# Mutating a helical minibinder on a fish ETS domain protein

The binder covered a largely helical surface of the target, an ETS domain-containing protein from Percomorphaceae, where hydrophobic side chains lay among a few charged ones. The 67-residue minibinder met this surface mainly through its first and third helices.

Target sequence: MDQVSCKSMQQVFKALIIRYVSIGSGPIQLWQFLLELLTDRSCQSCISWTGDGWEFKLTDPDEVALLWGQRKNKPKMNYEKLSRGLRYYYDKNIIRKTAGKRYVYRFVCNLQGLLGYEPRELHAMLDISNTSHK

Starting binder: PPSSLEIFQFTIFVRLVFQELEKIPSPEEREKAFKEIMERFKDNPRLQEIAKEVYKAFLEELKKAQQ

All structures and binding outcomes here came from prediction, and none was measured.

## 1. Binder positions 13 and 40

The first design had isoleucine in place of Phe13, which had packed against target Tyr117, and lysine in place of Arg40, which had grazed target Leu114 and Leu115. It was a better predicted binder than the start and became the best design so far.

Ile13 settled against target Leu115, while Lys40 hydrogen-bonded to the target's Gly116 backbone and joined binder Phe41 against Tyr117. The smaller residue at 13 may have let the second helix approach, though neither mutation was tested alone.

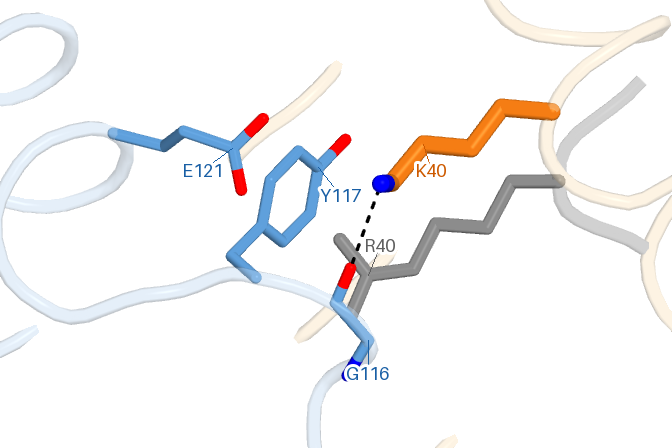
Lysine (orange) in place of Arg40 (gray, from the old binder laid onto the new pose), with target Gly116, Tyr117 and Glu121 in blue. Throughout, dashed lines are the polar contacts of just the one model drawn; only those that persist from model to model count as bonds in the text.

## 2. Binder positions 15 and 40

Tyrosine went in place of Arg15, which had touched target Phe13, Asp40 and the Glu36 backbone, and serine in place of Lys40, the partner of target Gly116 and Tyr117. The pair was predicted to impair binding severely and was dropped.

Tyr15 lay against target Lys14 and Glu36, and Ser40 made no lasting contact. Serine was probably too short, and tyrosine offered no positive charge to the acidic patch.

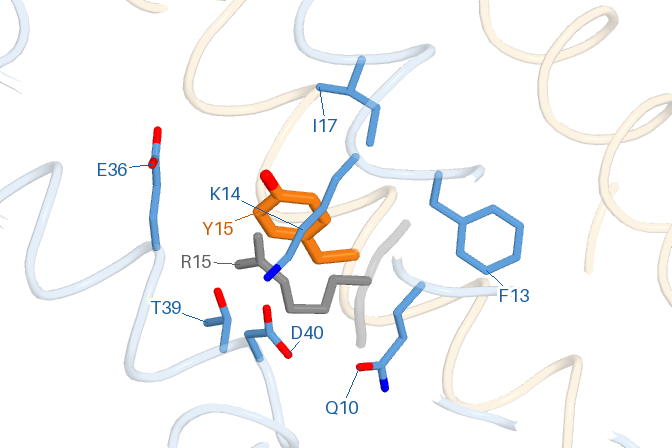
Tyrosine in place of Arg15, near target Phe13, Lys14, Glu36 and Asp40.

## 3. Binder positions 14 and 57

This design put proline in place of Val14, which had rested on target Phe13 and Ile17, and tyrosine in place of Ala57, which had brushed target Val12 and Leu16. By the model, it was far less likely to bind and was discarded.

No reliable pose emerged. Proline may have disrupted the first helix, or tyrosine may have crowded the interface.

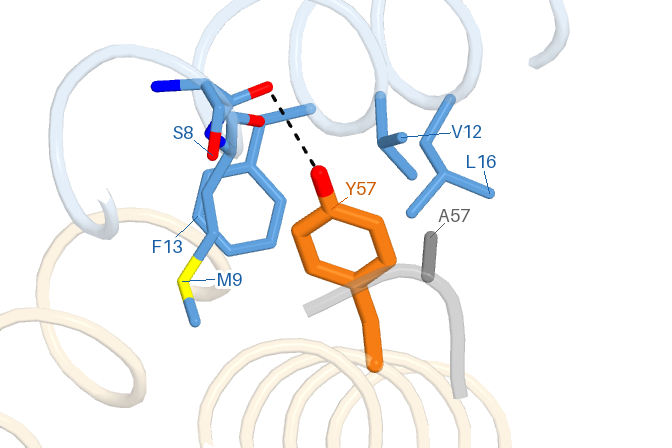
Tyrosine in place of Ala57, with target Met9, Val12, Phe13 and Leu16.

## 4. Binder positions 19 and 41

Aspartate was tried in place of Gln19, which had hydrogen-bonded to the backbone of target Thr39 and Arg41, with leucine in place of Phe41, a neighbor of target Tyr117. The result, a much poorer predicted binder, was not kept.

Asp19 hardly reached the target, and Leu41 shifted to target Gly116. Aspartate, shorter and lacking an amide donor, probably could not replace glutamine's hydrogen bonds.

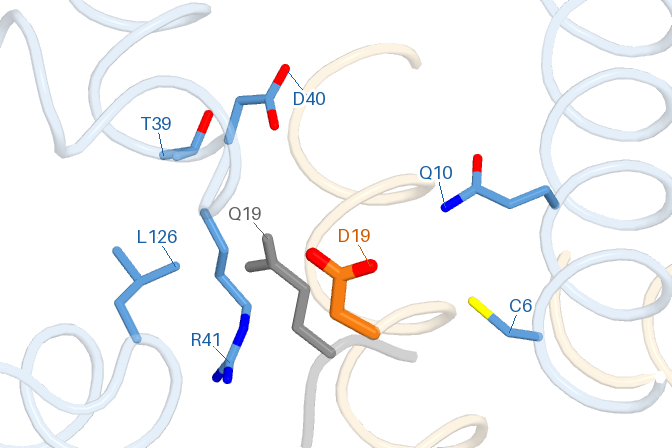
Aspartate in place of Gln19, beside target Thr39, Asp40 and Arg41.

## 5. Binder positions 5 and 53

Next came methionine in place of Leu5, which had skimmed target Trp31, Gln32 and Leu114, and glutamine in place of Glu53, which had leaned on target Tyr20. Predicted binding was essentially unchanged, so design 1 stayed.

Met5 packed against Trp31 and Gln53 hydrogen-bonded to Tyr20, but binder Arg15 and Lys40 lost their hydrogen bonds to the target backbone. Gains and losses may have cancelled.

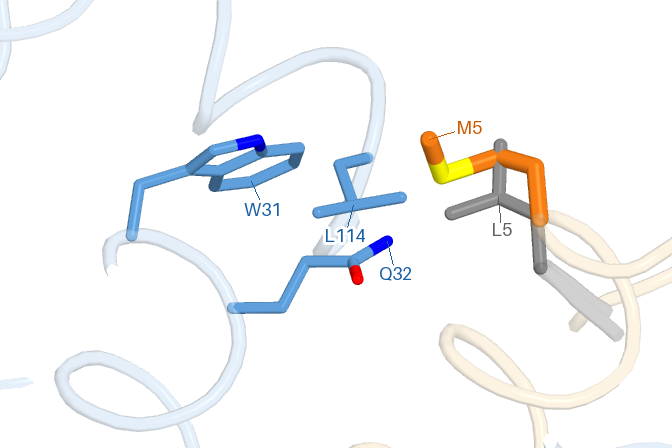
Methionine in place of Leu5, near target Trp31, Gln32 and Leu114.

## 6. Binder positions 12 and 37

Here arginine stood in place of Ile12, which had nestled among target Glu36, Thr39 and Leu115, and leucine in place of Ile37, in faint contact with target Tyr117. The mutations were predicted to impair binding greatly and were abandoned.

The binder found no dependable pose. A long, charged residue in Ile12's close-packed site seemed a likelier cause than the conservative exchange at 37.

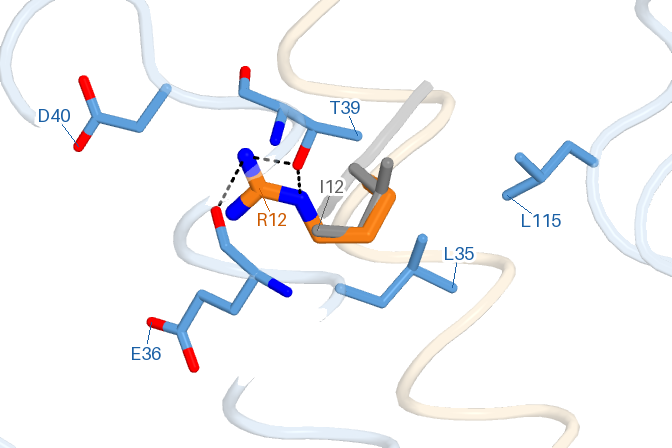
Arginine in place of Ile12, with target Leu35, Glu36, Thr39 and Leu115.

## 7. Binder positions 12 and 40

Glutamate in place of Ile12, again at target Glu36, Thr39 and Leu115, was paired with asparagine in place of Lys40, which had reached target Gly116 and Tyr117. This design was much less likely to bind, by the model, and was set aside.

Its placement was uncertain. Designs with either charge at 12 had now fared badly, suggesting a need for a hydrophobic residue, although shortening Lys40 could have contributed.

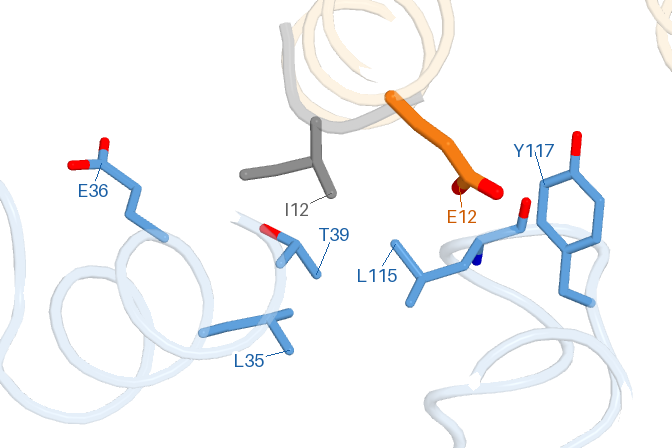
Glutamate in place of Ile12, laid onto the earlier design's pose, among target Glu36, Thr39 and Leu115.

## 8. Binder positions 22 and 53

The mutations were alanine in place of Glu22, which had just touched target Cys6 and Met9, and lysine in place of Glu53, on target Tyr20. Predicted binding held level, and design 1 remained the best design so far.

Ala22 lost touch with the target, while Lys53 still lay against Tyr20. That contact probably depended more on the side chain's carbon stem than on its charge.

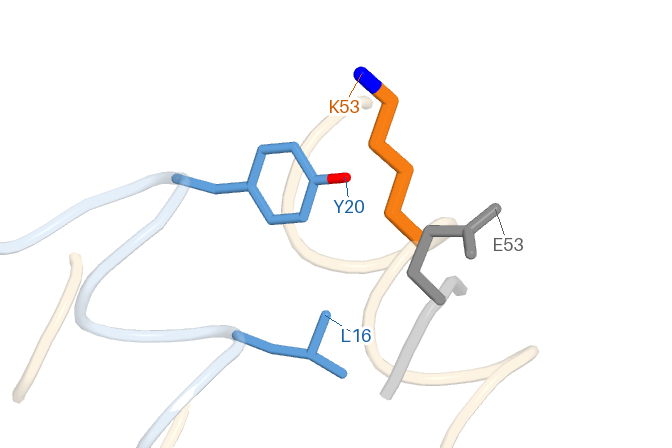
Lysine in place of Glu53, beside target Leu16 and Tyr20.

## 9. Binder positions 9 and 23

Arginine went in place of Gln9, which had packed against target Leu114 and hydrogen-bonded to its backbone. Arginine also went in place of Lys23, which had bonded to the target's Met125 backbone and formed a salt bridge with Asp127, close to the like-charged Arg41. Together they were predicted to improve binding, making this the best design so far.

Arg9 kept both Leu114 contacts. Arg23 kept the salt bridge and the nearby like charge but lost the Met125 bond. Elsewhere, binder Leu5 reached Leu114 and binder Glu36 hydrogen-bonded to target Tyr117, while Arg15's backbone bond and Phe41's packing lapsed. The gain may have come from this resettling, but the contacts did not clearly explain it.

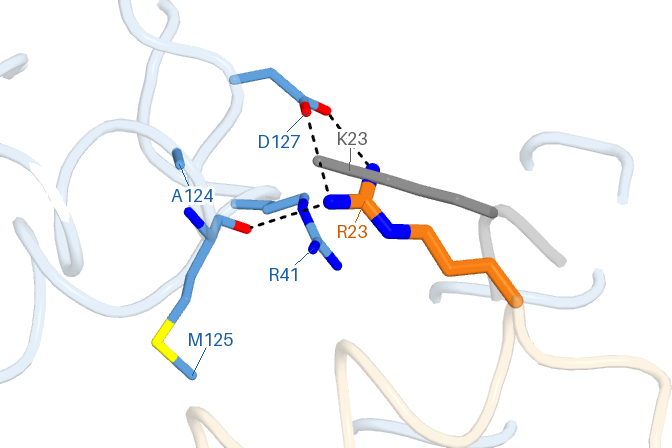
Arginine in place of Lys23, near target Arg41, Met125 and Asp127.

## 10. Binder positions 53 and 54

Lysine in place of Glu53, on target Tyr20, returned with isoleucine in place of Val54, which had touched target Phe13 and Leu16. This was a poorer predicted binder than design 9 and was not retained.

Lys53 stayed on Tyr20, but Ile54 held only Leu16, and binder Val14 also left target Phe13. Looser packing around that ring may have mattered.

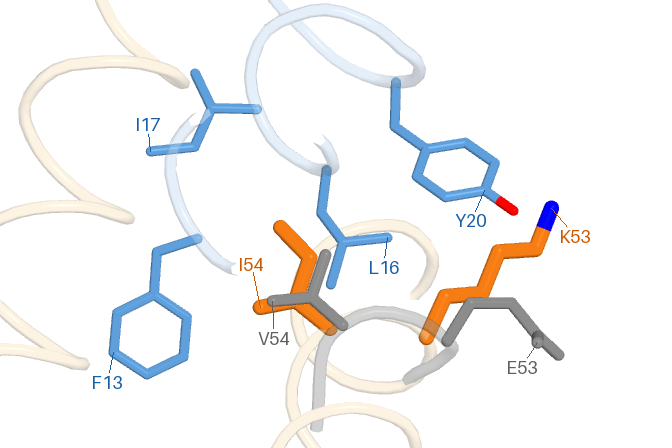
Isoleucine in place of Val54 and lysine in place of Glu53, facing target Phe13, Leu16 and Tyr20.

## 11. Binder positions 15 and 22

Methionine was put in place of Arg15, which had lain against target Phe13 and Asp40, and aspartate in place of Glu22, by now on target Met9. By the model, binding became less likely, and design 9 stood.

Asp22 kept Met9, whereas Met15 moved to target Lys14 and Ile17. As in design 2, losing the positive charge near Asp40 was a plausible cost.

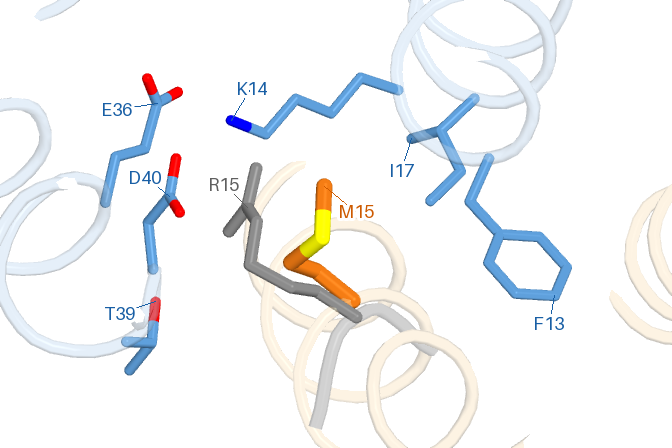
Methionine in place of Arg15, with target Phe13, Lys14, Ile17 and Asp40.

## 12. Binder positions 16 and 20

This design carried tyrosine in place of Leu16, which had fitted among target Thr39, Tyr117, Leu122 and Leu126, and arginine in place of Glu20, which had touched target Met125 and formed a salt bridge with Arg41. The pair was predicted to impair binding and was dropped.

Tyr16 hydrogen-bonded to the target's Glu121 backbone but left Thr39 and Leu126. Arg20 kept Met125 without the salt bridge. An oversized ring, the reversed charge or both could have been responsible.

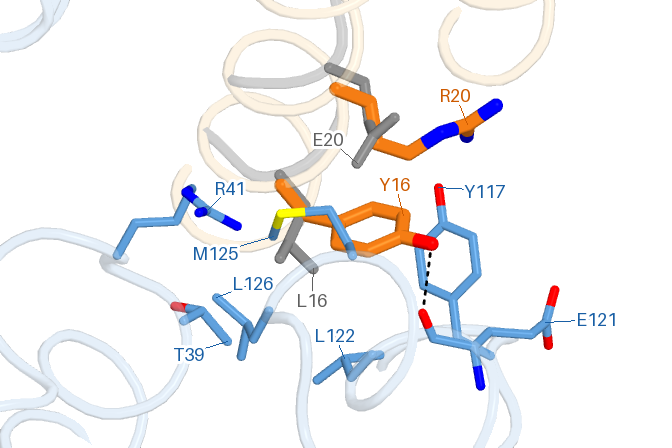
Tyrosine in place of Leu16 and arginine in place of Glu20, near target Arg41, Glu121, Leu122 and Met125.

## 13. Binder positions 15 and 16

Tyrosine in place of Arg15, at target Phe13 and Asp40, accompanied valine in place of Leu16, in the hollow by target Leu122. A poorer predicted binder resulted, leaving design 9 ahead.

Tyr15 hydrogen-bonded to Asp40 but missed Phe13. Val16 touched target Thr39, Leu122 and Met125 but lost Tyr117 and Leu126, so it probably underfilled the hollow.

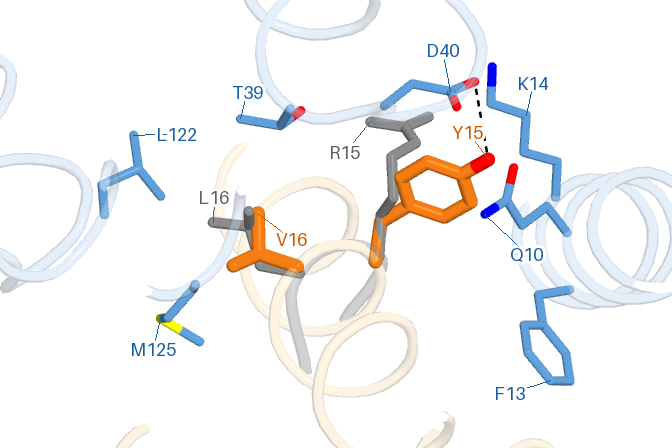
Tyrosine in place of Arg15 and valine in place of Leu16, with target Thr39, Asp40, Leu122 and Met125.

## 14. Binder positions 7 and 65

Leucine went in place of Ile7, which had rested on target Val21, and glutamine in place of Ala65, which had no lasting target contact. The design was about as likely to bind, by the model, and was not adopted.

Leu7 moved to target Gly24, and Gln65 only grazed target Ser5 and Met9. Both positions seemed peripheral enough to absorb these changes.

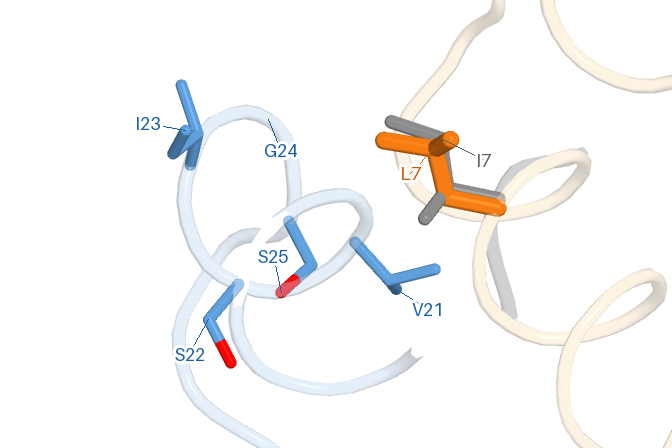
Leucine in place of Ile7, beside target Val21, Gly24 and Ser25.

## 15. Binder positions 20 and 22

Aspartate stood in place of Glu20, the partner of target Arg41 and Met125, and glutamine in place of Glu22, on target Met9. These mutations were predicted to impair binding and were not carried forward.

Gln22 retained Met9. Asp20 preserved the salt bridge but fell short of Met125, suggesting that length counted at 20 as well as charge.

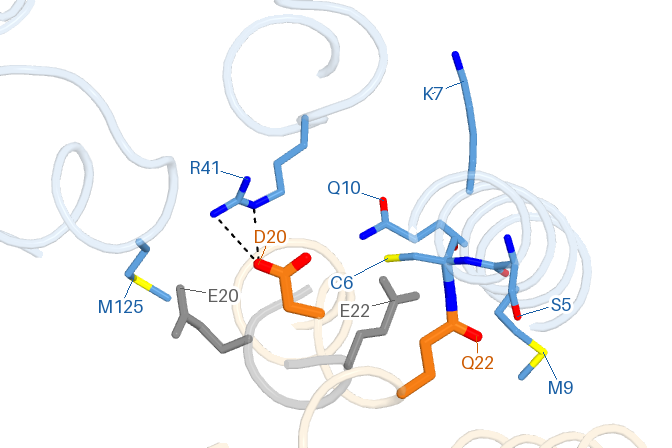
Glutamine in place of Glu22 and aspartate in place of Glu20, near target Met9, Arg41 and Met125.

## 16. Binder positions 11 and 54

Serine in place of Thr11, which had brushed target Phe13 and Ile17, came with isoleucine in place of Val54, on target Phe13 and Leu16. Predicted binding barely moved, and design 9 was kept.

Ser11 met target Val21, and Ile54 touched Phe13 and Tyr20. Unlike in design 10, the Phe13 contact survived, which may explain the difference.

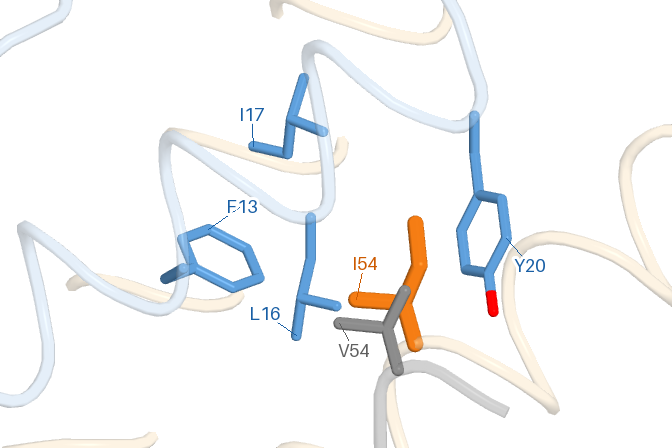
Isoleucine in place of Val54, with target Phe13, Leu16, Ile17 and Tyr20.

## 17. Binder positions 7 and 54

Leucine in place of Ile7, on target Val21, was combined with isoleucine in place of Val54, on target Phe13 and Leu16. The design was neither a better nor a poorer predicted binder, so design 9 stayed.

Leu7 again reached target Gly24, and Ile54 kept both of valine's contacts. Its extra carbon apparently added little.

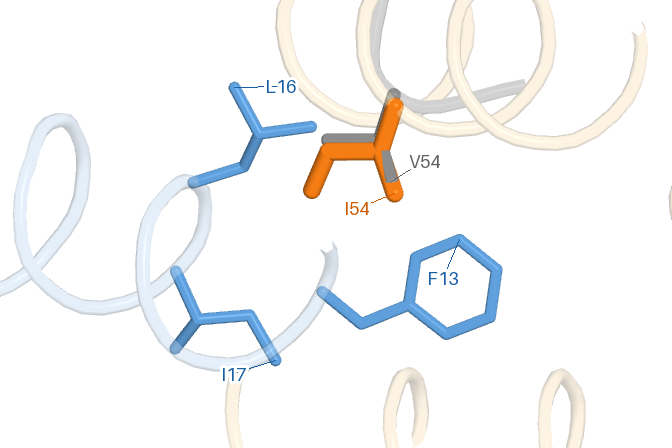
Isoleucine in place of Val54, against target Phe13, Leu16 and Ile17.

## What the predictions favored

Design 9 was the best overall, a far better predicted binder than the start, with a confidently modelled interface. It carried Ile13 and Lys40 from design 1, plus Arg9 and Arg23.

Final binder: PPSSLEIFRFTIIVRLVFQELERIPSPEEREKAFKEIMEKFKDNPRLQEIAKEVYKAFLEELKKAQQ

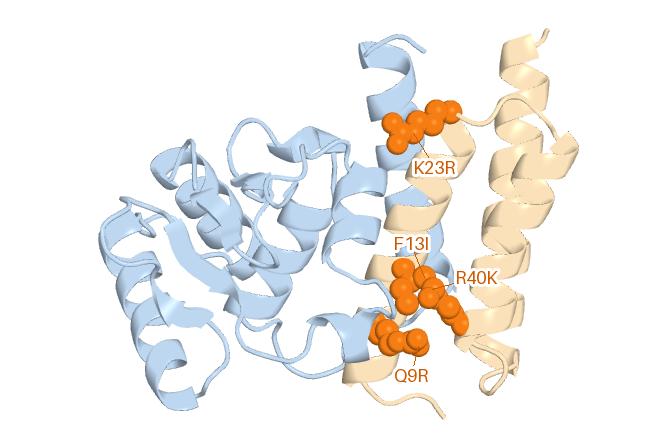
The whole final complex, with the target pale blue, the binder pale orange and side chains that differ from the start as orange spheres.

Because mutations came in pairs, preferences at single positions remained inferences. The predictions favored a hydrophobic face on the binder's first helix: Phe8 against target Trp31 and Leu35, Ile12 and Ile13 against target Leu115, and a medium-sized Leu16 among target Tyr117, Leu122 and Leu126. On the third helix, valine or isoleucine at 54 covered target Phe13.

Around this core, they favored long polar side chains on the binder: Arg9 at target Leu114, Arg15 near target Asp40, Gln19 at the target's Thr39 and Arg41 backbone, Glu20 at target Arg41 and Met125, Arg23 at target Asp127, and Lys40 at target Gly116 and Tyr117.

Binder positions 5, 7, 11 and 65 tolerated the changes tried, while 22 and 53 gave mixed results. The predictions argued against charge at 12, a larger or smaller residue at 16, losing Arg15, reversing the charge at 20, shortening 19, 20 or 40, and combining proline at 14 with a bulky ring at 57.